A tryptophan on a loop, close to a pair of cysteines, marks this site on the target, a thiol:disulfide interchange protein DsbD N-terminal domain-containing protein from Acidobacteriota. The binder is a helical minibinder of 72 residues.

Target sequence: MMKTFLAAGVLAATAAGADWSAPVEVRHDDQRCVTYRARAAGGYLSVEAVHDEGWHTYAFDNRVRALEKLAGRQSTGIDRPTELKVSGVELDGPWHQSAPKDASKPELLWFTWVFSGRAVFMAKLKGSAAGPVRISIRGQACTESTCKEINATLEVPAPDAGSGAPPAEWSGLIPVR

Starting binder sequence: MKYDFEKLYNEQANKITEELKDIEDEEFFLSLLQRSAVKFLAALLALGVITLEEYVSNFFRMKKQIIERHNQ

Predicted structure:
Amino acid sequence: MMKTFLAAGVLAATAAGADWSAPVEVRHDDQRCVTYRARAAGGYLSVEAVHDEGWHTYAFDNRVRALEKLAGRQSTGIDRPTELKVSGVELDGPWHQSAPKDASKPELLWFTWVFSGRAVFMAKLKGSAAGPVRISIRGQACTESTCKEINATLEVPAPDAGSGAPPAEWSGLIPVR
Amino acid sequence: MKYDFEKLYNEQANKITEELKDIEDEEFFLSLLQRSAVKFLAALLALGVITLEEYVSNFFRMKKQIIERHNQ
Repeated sequence: MMKTFLAAGVLAATAAGADWSAPVEVRHDDQRCVTYRARAAGGYLSVEAVHDEGWHTYAFDNRVRALEKLAGRQSTGIDRPTELKVSGVELDGPWHQSAPKDASKPELLWFTWVFSGRAVFMAKLKGSAAGPVRISIRGQACTESTCKEINATLEVPAPDAGSGAPPAEWSGLIPVR
Repeated sequence: MKYDFEKLYNEQANKITEELKDIEDEEFFLSLLQRSAVKFLAALLALGVITLEEYVSNFFRMKKQIIERHNQ
């Protein structure tokens, strides 16, 4: 005699949250700006940033990109780049990021590269973690009229010992400069 | 129509100073200051109130002034 109530609960629990951290929302007052979550799987650490409409964050290498465009001219400002600091595991090489969009205004000597919508960041892991992986996220989220400072922490379960092919999205990401 | 740039400048510098007065993180403060100054001066540049050279010079003037106020 089989019980009928197991399948729905197990499917919902295992499908929704087993691989990703709990999401962390950055909010400016009552308005959600960007939501982060992370996972460690298959030898890769992945971070997803989902931006609400009108909100954006800035490329990891926004400063490098901006200084190149300035070509020695004095900056009128550089938007604060996204910064990820990882503890609990070592990275093997640089972060790779979704291709940021050029949102520069060269006539104002303002050079900036943005993430909007869904952006993904990945890094290869070097070996196993001794415990939970933590990711400290710093930067800023802005609209055309306001900004919110980002100071968020993601808690990720230790990666399993598994290895495999790179996640499908890996090949579309570009290394941070 | 003739704009009194120095009056507009002083009003805006005072507004930015007040809006940012409680921000303690230096990098975030500088980012907001620079964005606010650019937004104001770019609008005046678009209206023909100032030239590109004046846009640049007044940006650094405002930045220095507001940083000095913030640190006082």

Every interface here is a computer model, and every effect on binding is predicted from such models rather than measured.

At the start, binder R35 in helix 2 lies against that tryptophan, W110, and the cysteines C142 and C147. It also forms a salt bridge with target D79 and hydrogen bonds with Y58 and the T143 backbone. Binder D25 and E27 pair with target R80, while helix 3 meets target Q74, T76 and L108. Each mutant is made from, and compared with, the parent sequence, meaning the best binder up to that point.

The first mutant combines Y to E at position 3, Q to E at 34, A to G at 42 and N to S at 58. Q34 rests against target G77 and W110 and A42 against L108, while Y3 and N58 make no lasting contact. Predicted binding is about the same, and the parent sequence stays. E34 keeps the glutamine's partners, and G42 nearly loses target L108, which binder V38 now reaches. Small gains and losses may cancel.

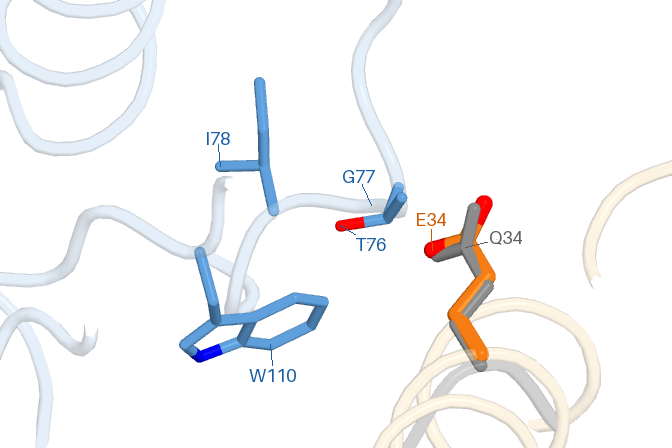
Q to E at position 34, with the old side chain in gray, the new one in orange and target T76, G77, I78 and W110 in blue. Dashes in these pictures mark polar contacts in a single prediction; the description keeps to bonds found in a majority of the models.

T to S at position 17 alters a helix 1 residue outside the interface. The replacement makes no real difference to predicted binding and is dropped. Serine does not engage the target either, so the missing methyl group probably matters little.

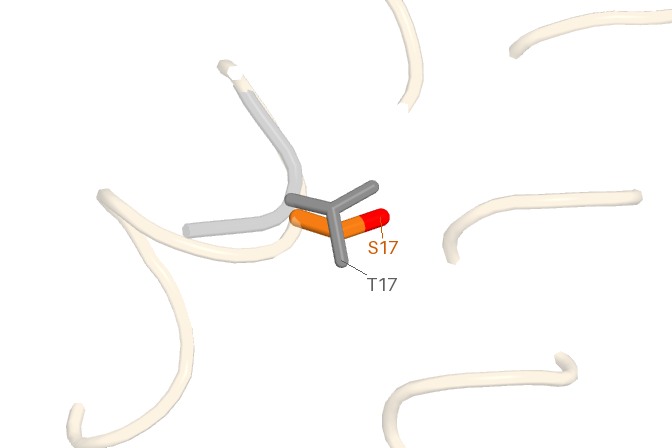
T to S at position 17, with no target residue near enough to show.

Also in helix 1, A to F at position 13 enlarges a residue that has no target partner. Binding is predicted to stay level, and A13 remains. The added ring finds nothing on the target to settle against.

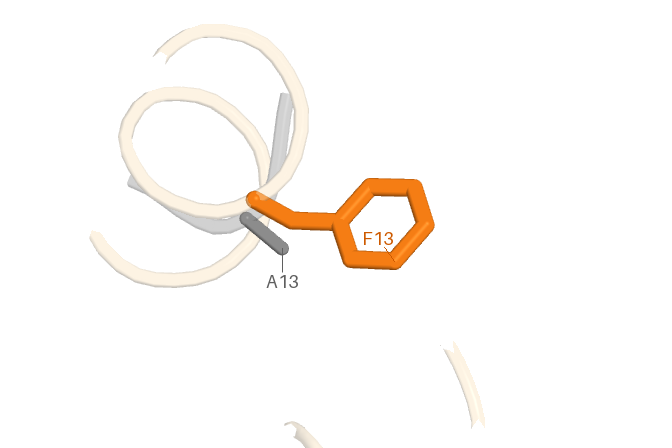
A to F at position 13, with no target residue within drawing range.

The next mutant carries K to N at position 2, Y to E at 3, L to A at 33 and Q to E at 34. Of the old residues, only Q34 touches the target, at G77 and W110. The set is predicted to improve binding and becomes the parent sequence. E34 stays against G77 and gains a hydrogen bond to the target's I78 backbone, and binder V38 meets target T76. A carboxylate is a good acceptor for a backbone NH, which may explain the gain. However, E3 and E34 also appear in the first mutant, without that bond or any benefit, so no single replacement can take the credit.

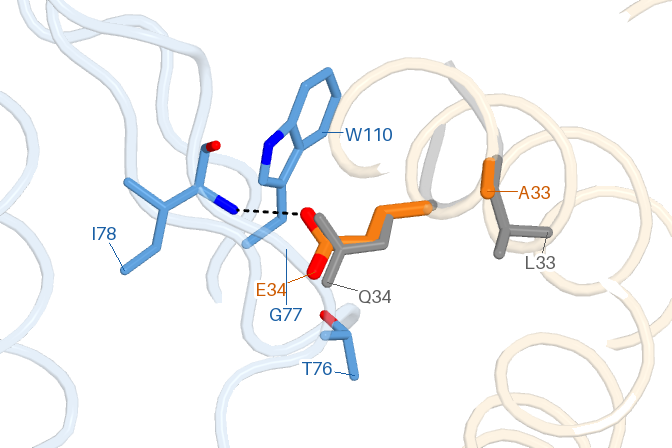
Q to E at position 34 and L to A at 33, with target T76, G77, I78 and W110.

E to D at position 27, S to D at 31, L to V at 32 and L to A at 52 come together. In the parent sequence, E27 forms salt bridges with target R63 and R80, S31 hydrogen-bonds to Q140, L32 leans on C147 and L52 grazes E107. This mutant is predicted to weaken binding sharply and is discarded. D27 and V32 lose their partners, D31 hardly meets Q140, and binder D25 loses its bridge to R80. New contacts from binder A52, L45 and V56 do not compensate. The shorter side chains at 27 and 32 probably fall short of the target, though the individual effects cannot be separated.

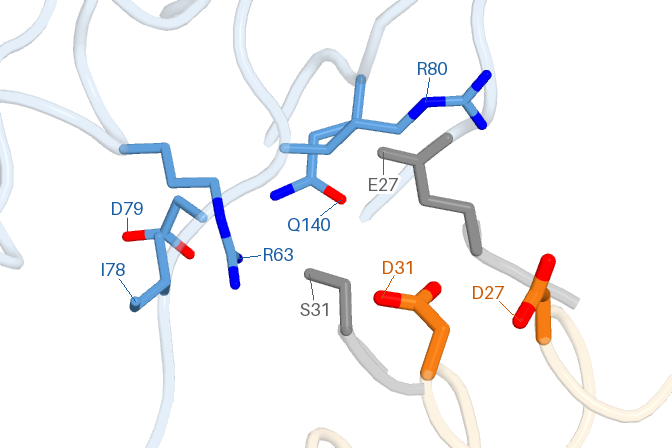
S to D at position 31 and E to D at 27, with target R63, I78, D79, R80 and Q140.

D to H at position 25 changes a loop residue that pairs with target R80 but also sits against the like-charged E149. The replacement is predicted to impair binding, so D25 stays. H25 still touches E149 and offers R80 a hydrogen bond instead of a salt bridge, while binder E34 loses its bond to I78 and V38 leaves T76. Attraction to R80 seems to be worth more than relief from repulsion by E149.

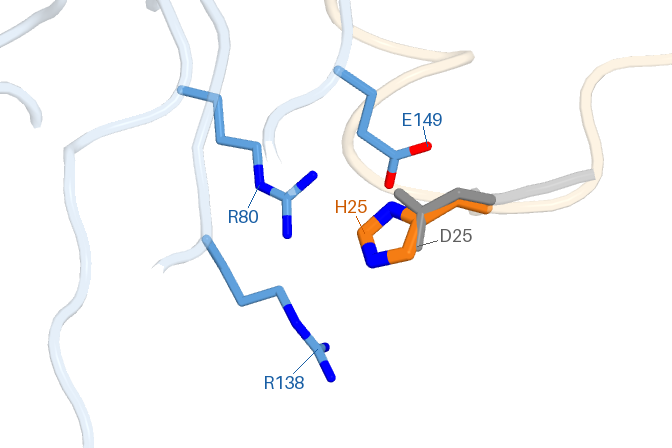
D to H at position 25, with target R80, R138 and E149.

Another mutant joins L to Q at position 32, K to Y at 39, Y to H at 55 and F to W at 59. L32 contacts target C147, K39 brushes S145, Y55 lies against L108 and hydrogen-bonds to its backbone, and F59 covers T76. Together they are predicted to weaken binding, and none is kept. Q32 and W59 add hydrogen bonds to target Q140 and the T76 backbone, Y39 skims E144, and binder D25 gains a bridge to R138. H55 stays against L108 but loses the backbone bond. That loss, or the cost of burying a polar amide at 32, may outweigh the new bonds.

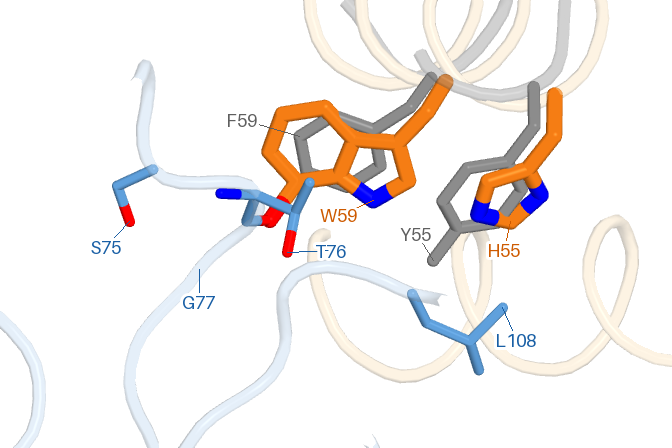
F to W at position 59 and Y to H at 55, with target S75, T76, G77 and L108.

L to F at position 52 acts on a helix 3 residue that only grazes target E107. This single replacement is predicted to strengthen binding greatly, and it enters the parent sequence. F52 settles against target L109, although binder V38 slips off T76. The larger, flat side chain probably buries a hydrophobic patch that leucine cannot reach.

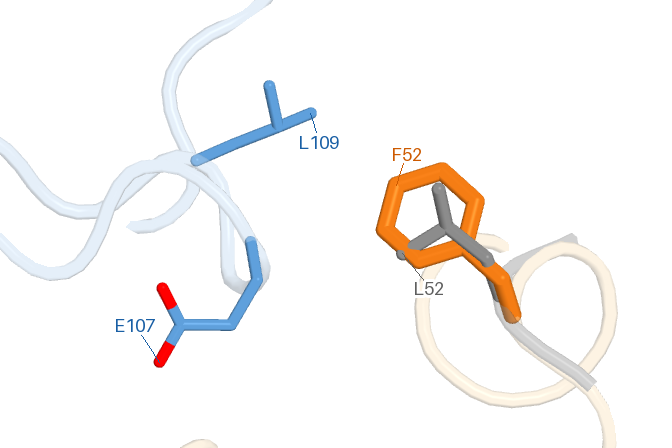
L to F at position 52, with target E107 and L109.

N to E at position 10, Q to K at 12, N to E at 14 and L to A at 47 all affect residues without a stable hold on the target. Predicted binding hardly moves, and the parent sequence is retained. The new residues also stay clear of the interface, so the added charges presumably have no target partner.

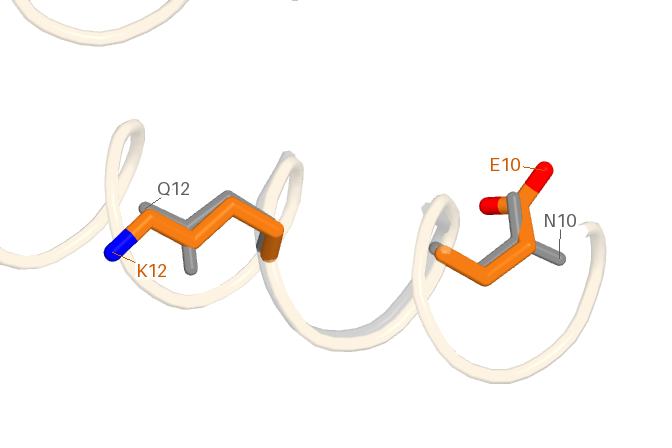
N to E at position 10 and Q to K at 12, with no target residue close enough to draw.

A related mutant pairs Y to F at position 9 and I to V at 23 with N to E at 14 and L to A at 47, again all outside the interface. No appreciable change in binding is predicted, and the set is left behind. None of the new side chains engages the target, which likely explains the tolerance.

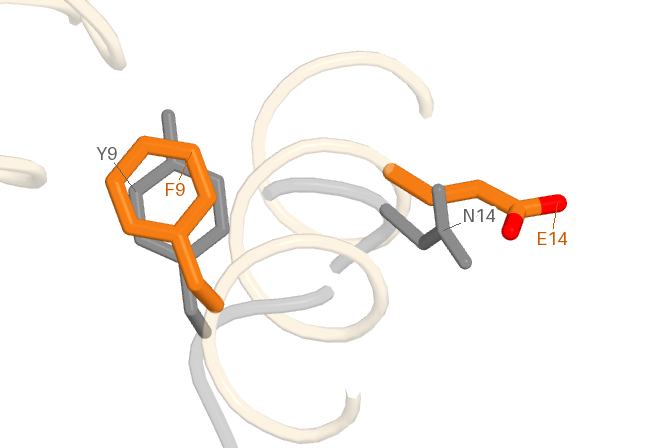
Y to F at position 9 and N to E at 14, with no target residue near enough to appear.

S to D at position 31, R to E at 35, K to R at 39 and L to Y at 45 form the next mutant. S31 bonds to target Q140, R35 holds its network around D79 and W110, K39 skims E144 and S145, and L45 skims L108. The combination is predicted to impair binding severely and is rejected. The modelled binder has no reliable placement, so its new contacts cannot be described. Reversing the charge that faces target D79 is a plausible cause, but D31 also occurs in an earlier mutant with a large predicted loss, and neither replacement is tested alone.

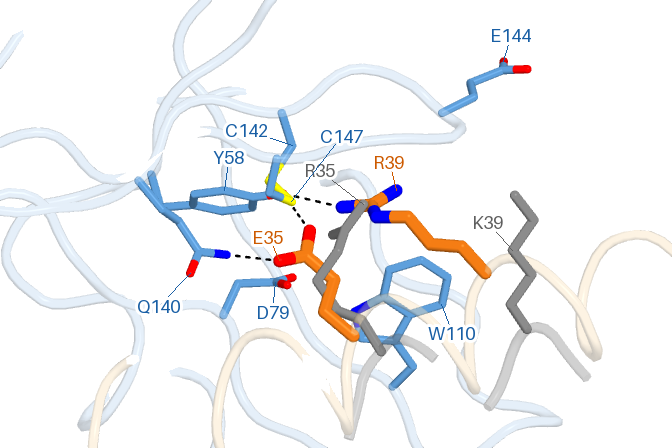
R to E at position 35 and K to R at 39, with target Y58, D79, W110, Q140, C142, E144 and C147.

E to R at position 34 reverses the charge of a residue that lies against target G77 and W110 and bonds to the I78 backbone. The replacement is predicted to weaken binding greatly, and E34 stays. R34 makes only glancing contact with T76, G77, I78 and W110. Arginine cannot accept a hydrogen bond from a backbone NH, and it is probably too long for a niche that takes glutamine or glutamate.

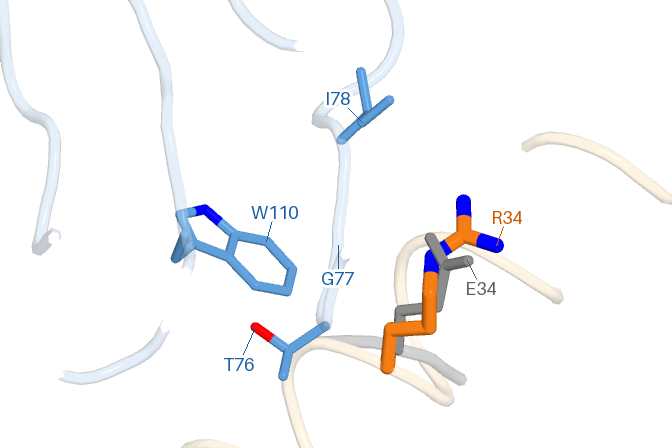
E to R at position 34, with target T76, G77, I78 and W110.

F to W at position 28 enlarges a ring that spans target strand residues Q140, C147, K148 and E149. Though conservative, the replacement is predicted to impair binding heavily and is not adopted. W28 touches the same residues, but binder D25 loses both R80 and E149, and E27 loses its bridge to R63. The bulkier ring may push these acidic neighbours away from their target partners.

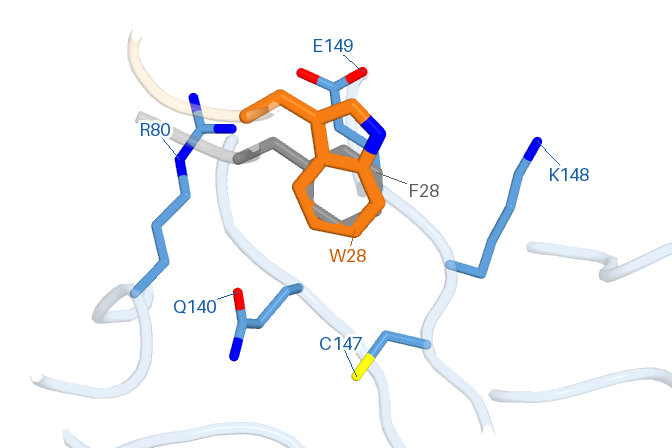
F to W at position 28, with target R80, Q140, C147, K148 and E149.

L to Q at position 45 puts an amide where leucine makes only faint contact with target L108. This mutant is predicted to weaken binding by a wide margin, so L45 is kept. Q45 touches L108 just as faintly, and the contacts do not explain the result. Leucine might support the binder's own fold.

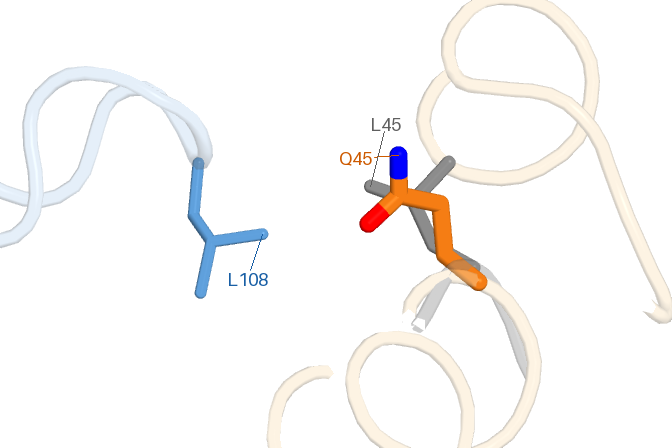
L to Q at position 45, with target L108.

V to W at position 56 replaces a small helix 3 residue that just reaches target L109. Tryptophan is predicted to impair binding strongly, and the parent sequence stands. W56 makes broader contact, with target Q74, T76 and L109, so lost contacts do not account for the outcome. Its bulk may crowd the fit of helix 3 against these loops.

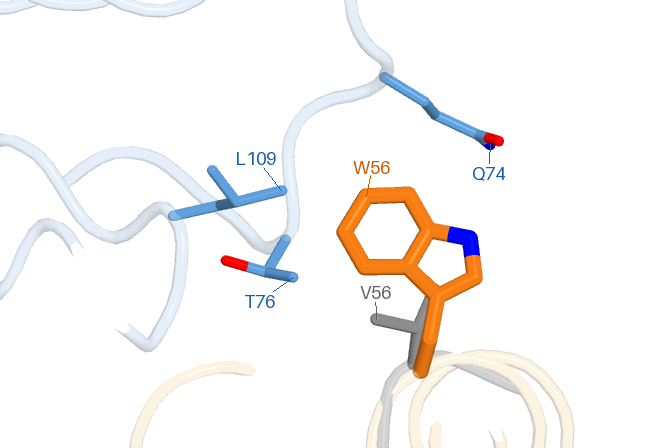
V to W at position 56, with target Q74, T76 and L109.

The best design overall carries K to N at position 2, Y to E at 3, L to A at 33, Q to E at 34 and L to F at 52. It is predicted to bind far more strongly than the starting design, and its interface is modelled with confidence.

Final binder sequence: MNEDFEKLYNEQANKITEELKDIEDEEFFLSLAERSAVKFLAALLALGVITFEEYVSNFFRMKKQIIERHNQ

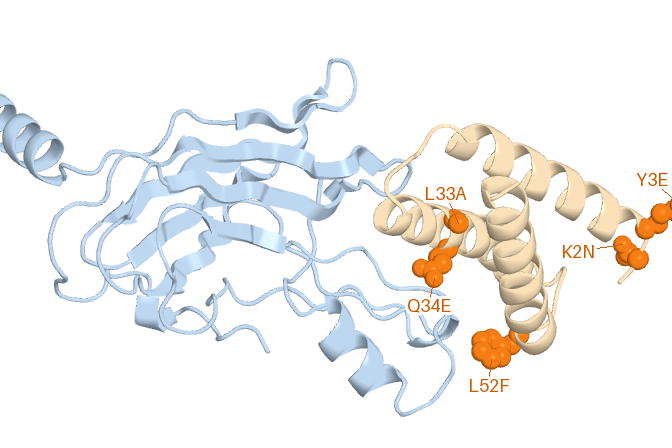
The whole final complex, with the target in pale blue, the binder in pale orange and the side chains that differ from the start as orange spheres.

Against this target, the predictions favor a binder that keeps arginine at 35, between target D79, W110 and the cysteines, with glutamate at 34 to accept a hydrogen bond from the I78 backbone. Aspartate at 25 and glutamate at 27 complement target R80, with the latter also reaching R63. Phenylalanine at 28, serine at 31 and leucine at 32 fit the strands around target Q140 and C147. Target L108 and L109 suit hydrophobic and aromatic partners, notably tyrosine at 55 and phenylalanine at 52, the clearest single gain. Binder V38, A42, F59 and F60 complete the nonpolar surface, while the helix 1 positions tried tolerate change.

The predictions disfavor histidine at 25, arginine at 34, glutamine at 45 and tryptophan at 28 or 56. On the less direct evidence of combined replacements, they also argue against acids at 31 or 35 and shorter side chains at 27, 32 or 55. Extra bulk appears to help where it reaches uncovered hydrophobic surface while leaving the existing fit intact.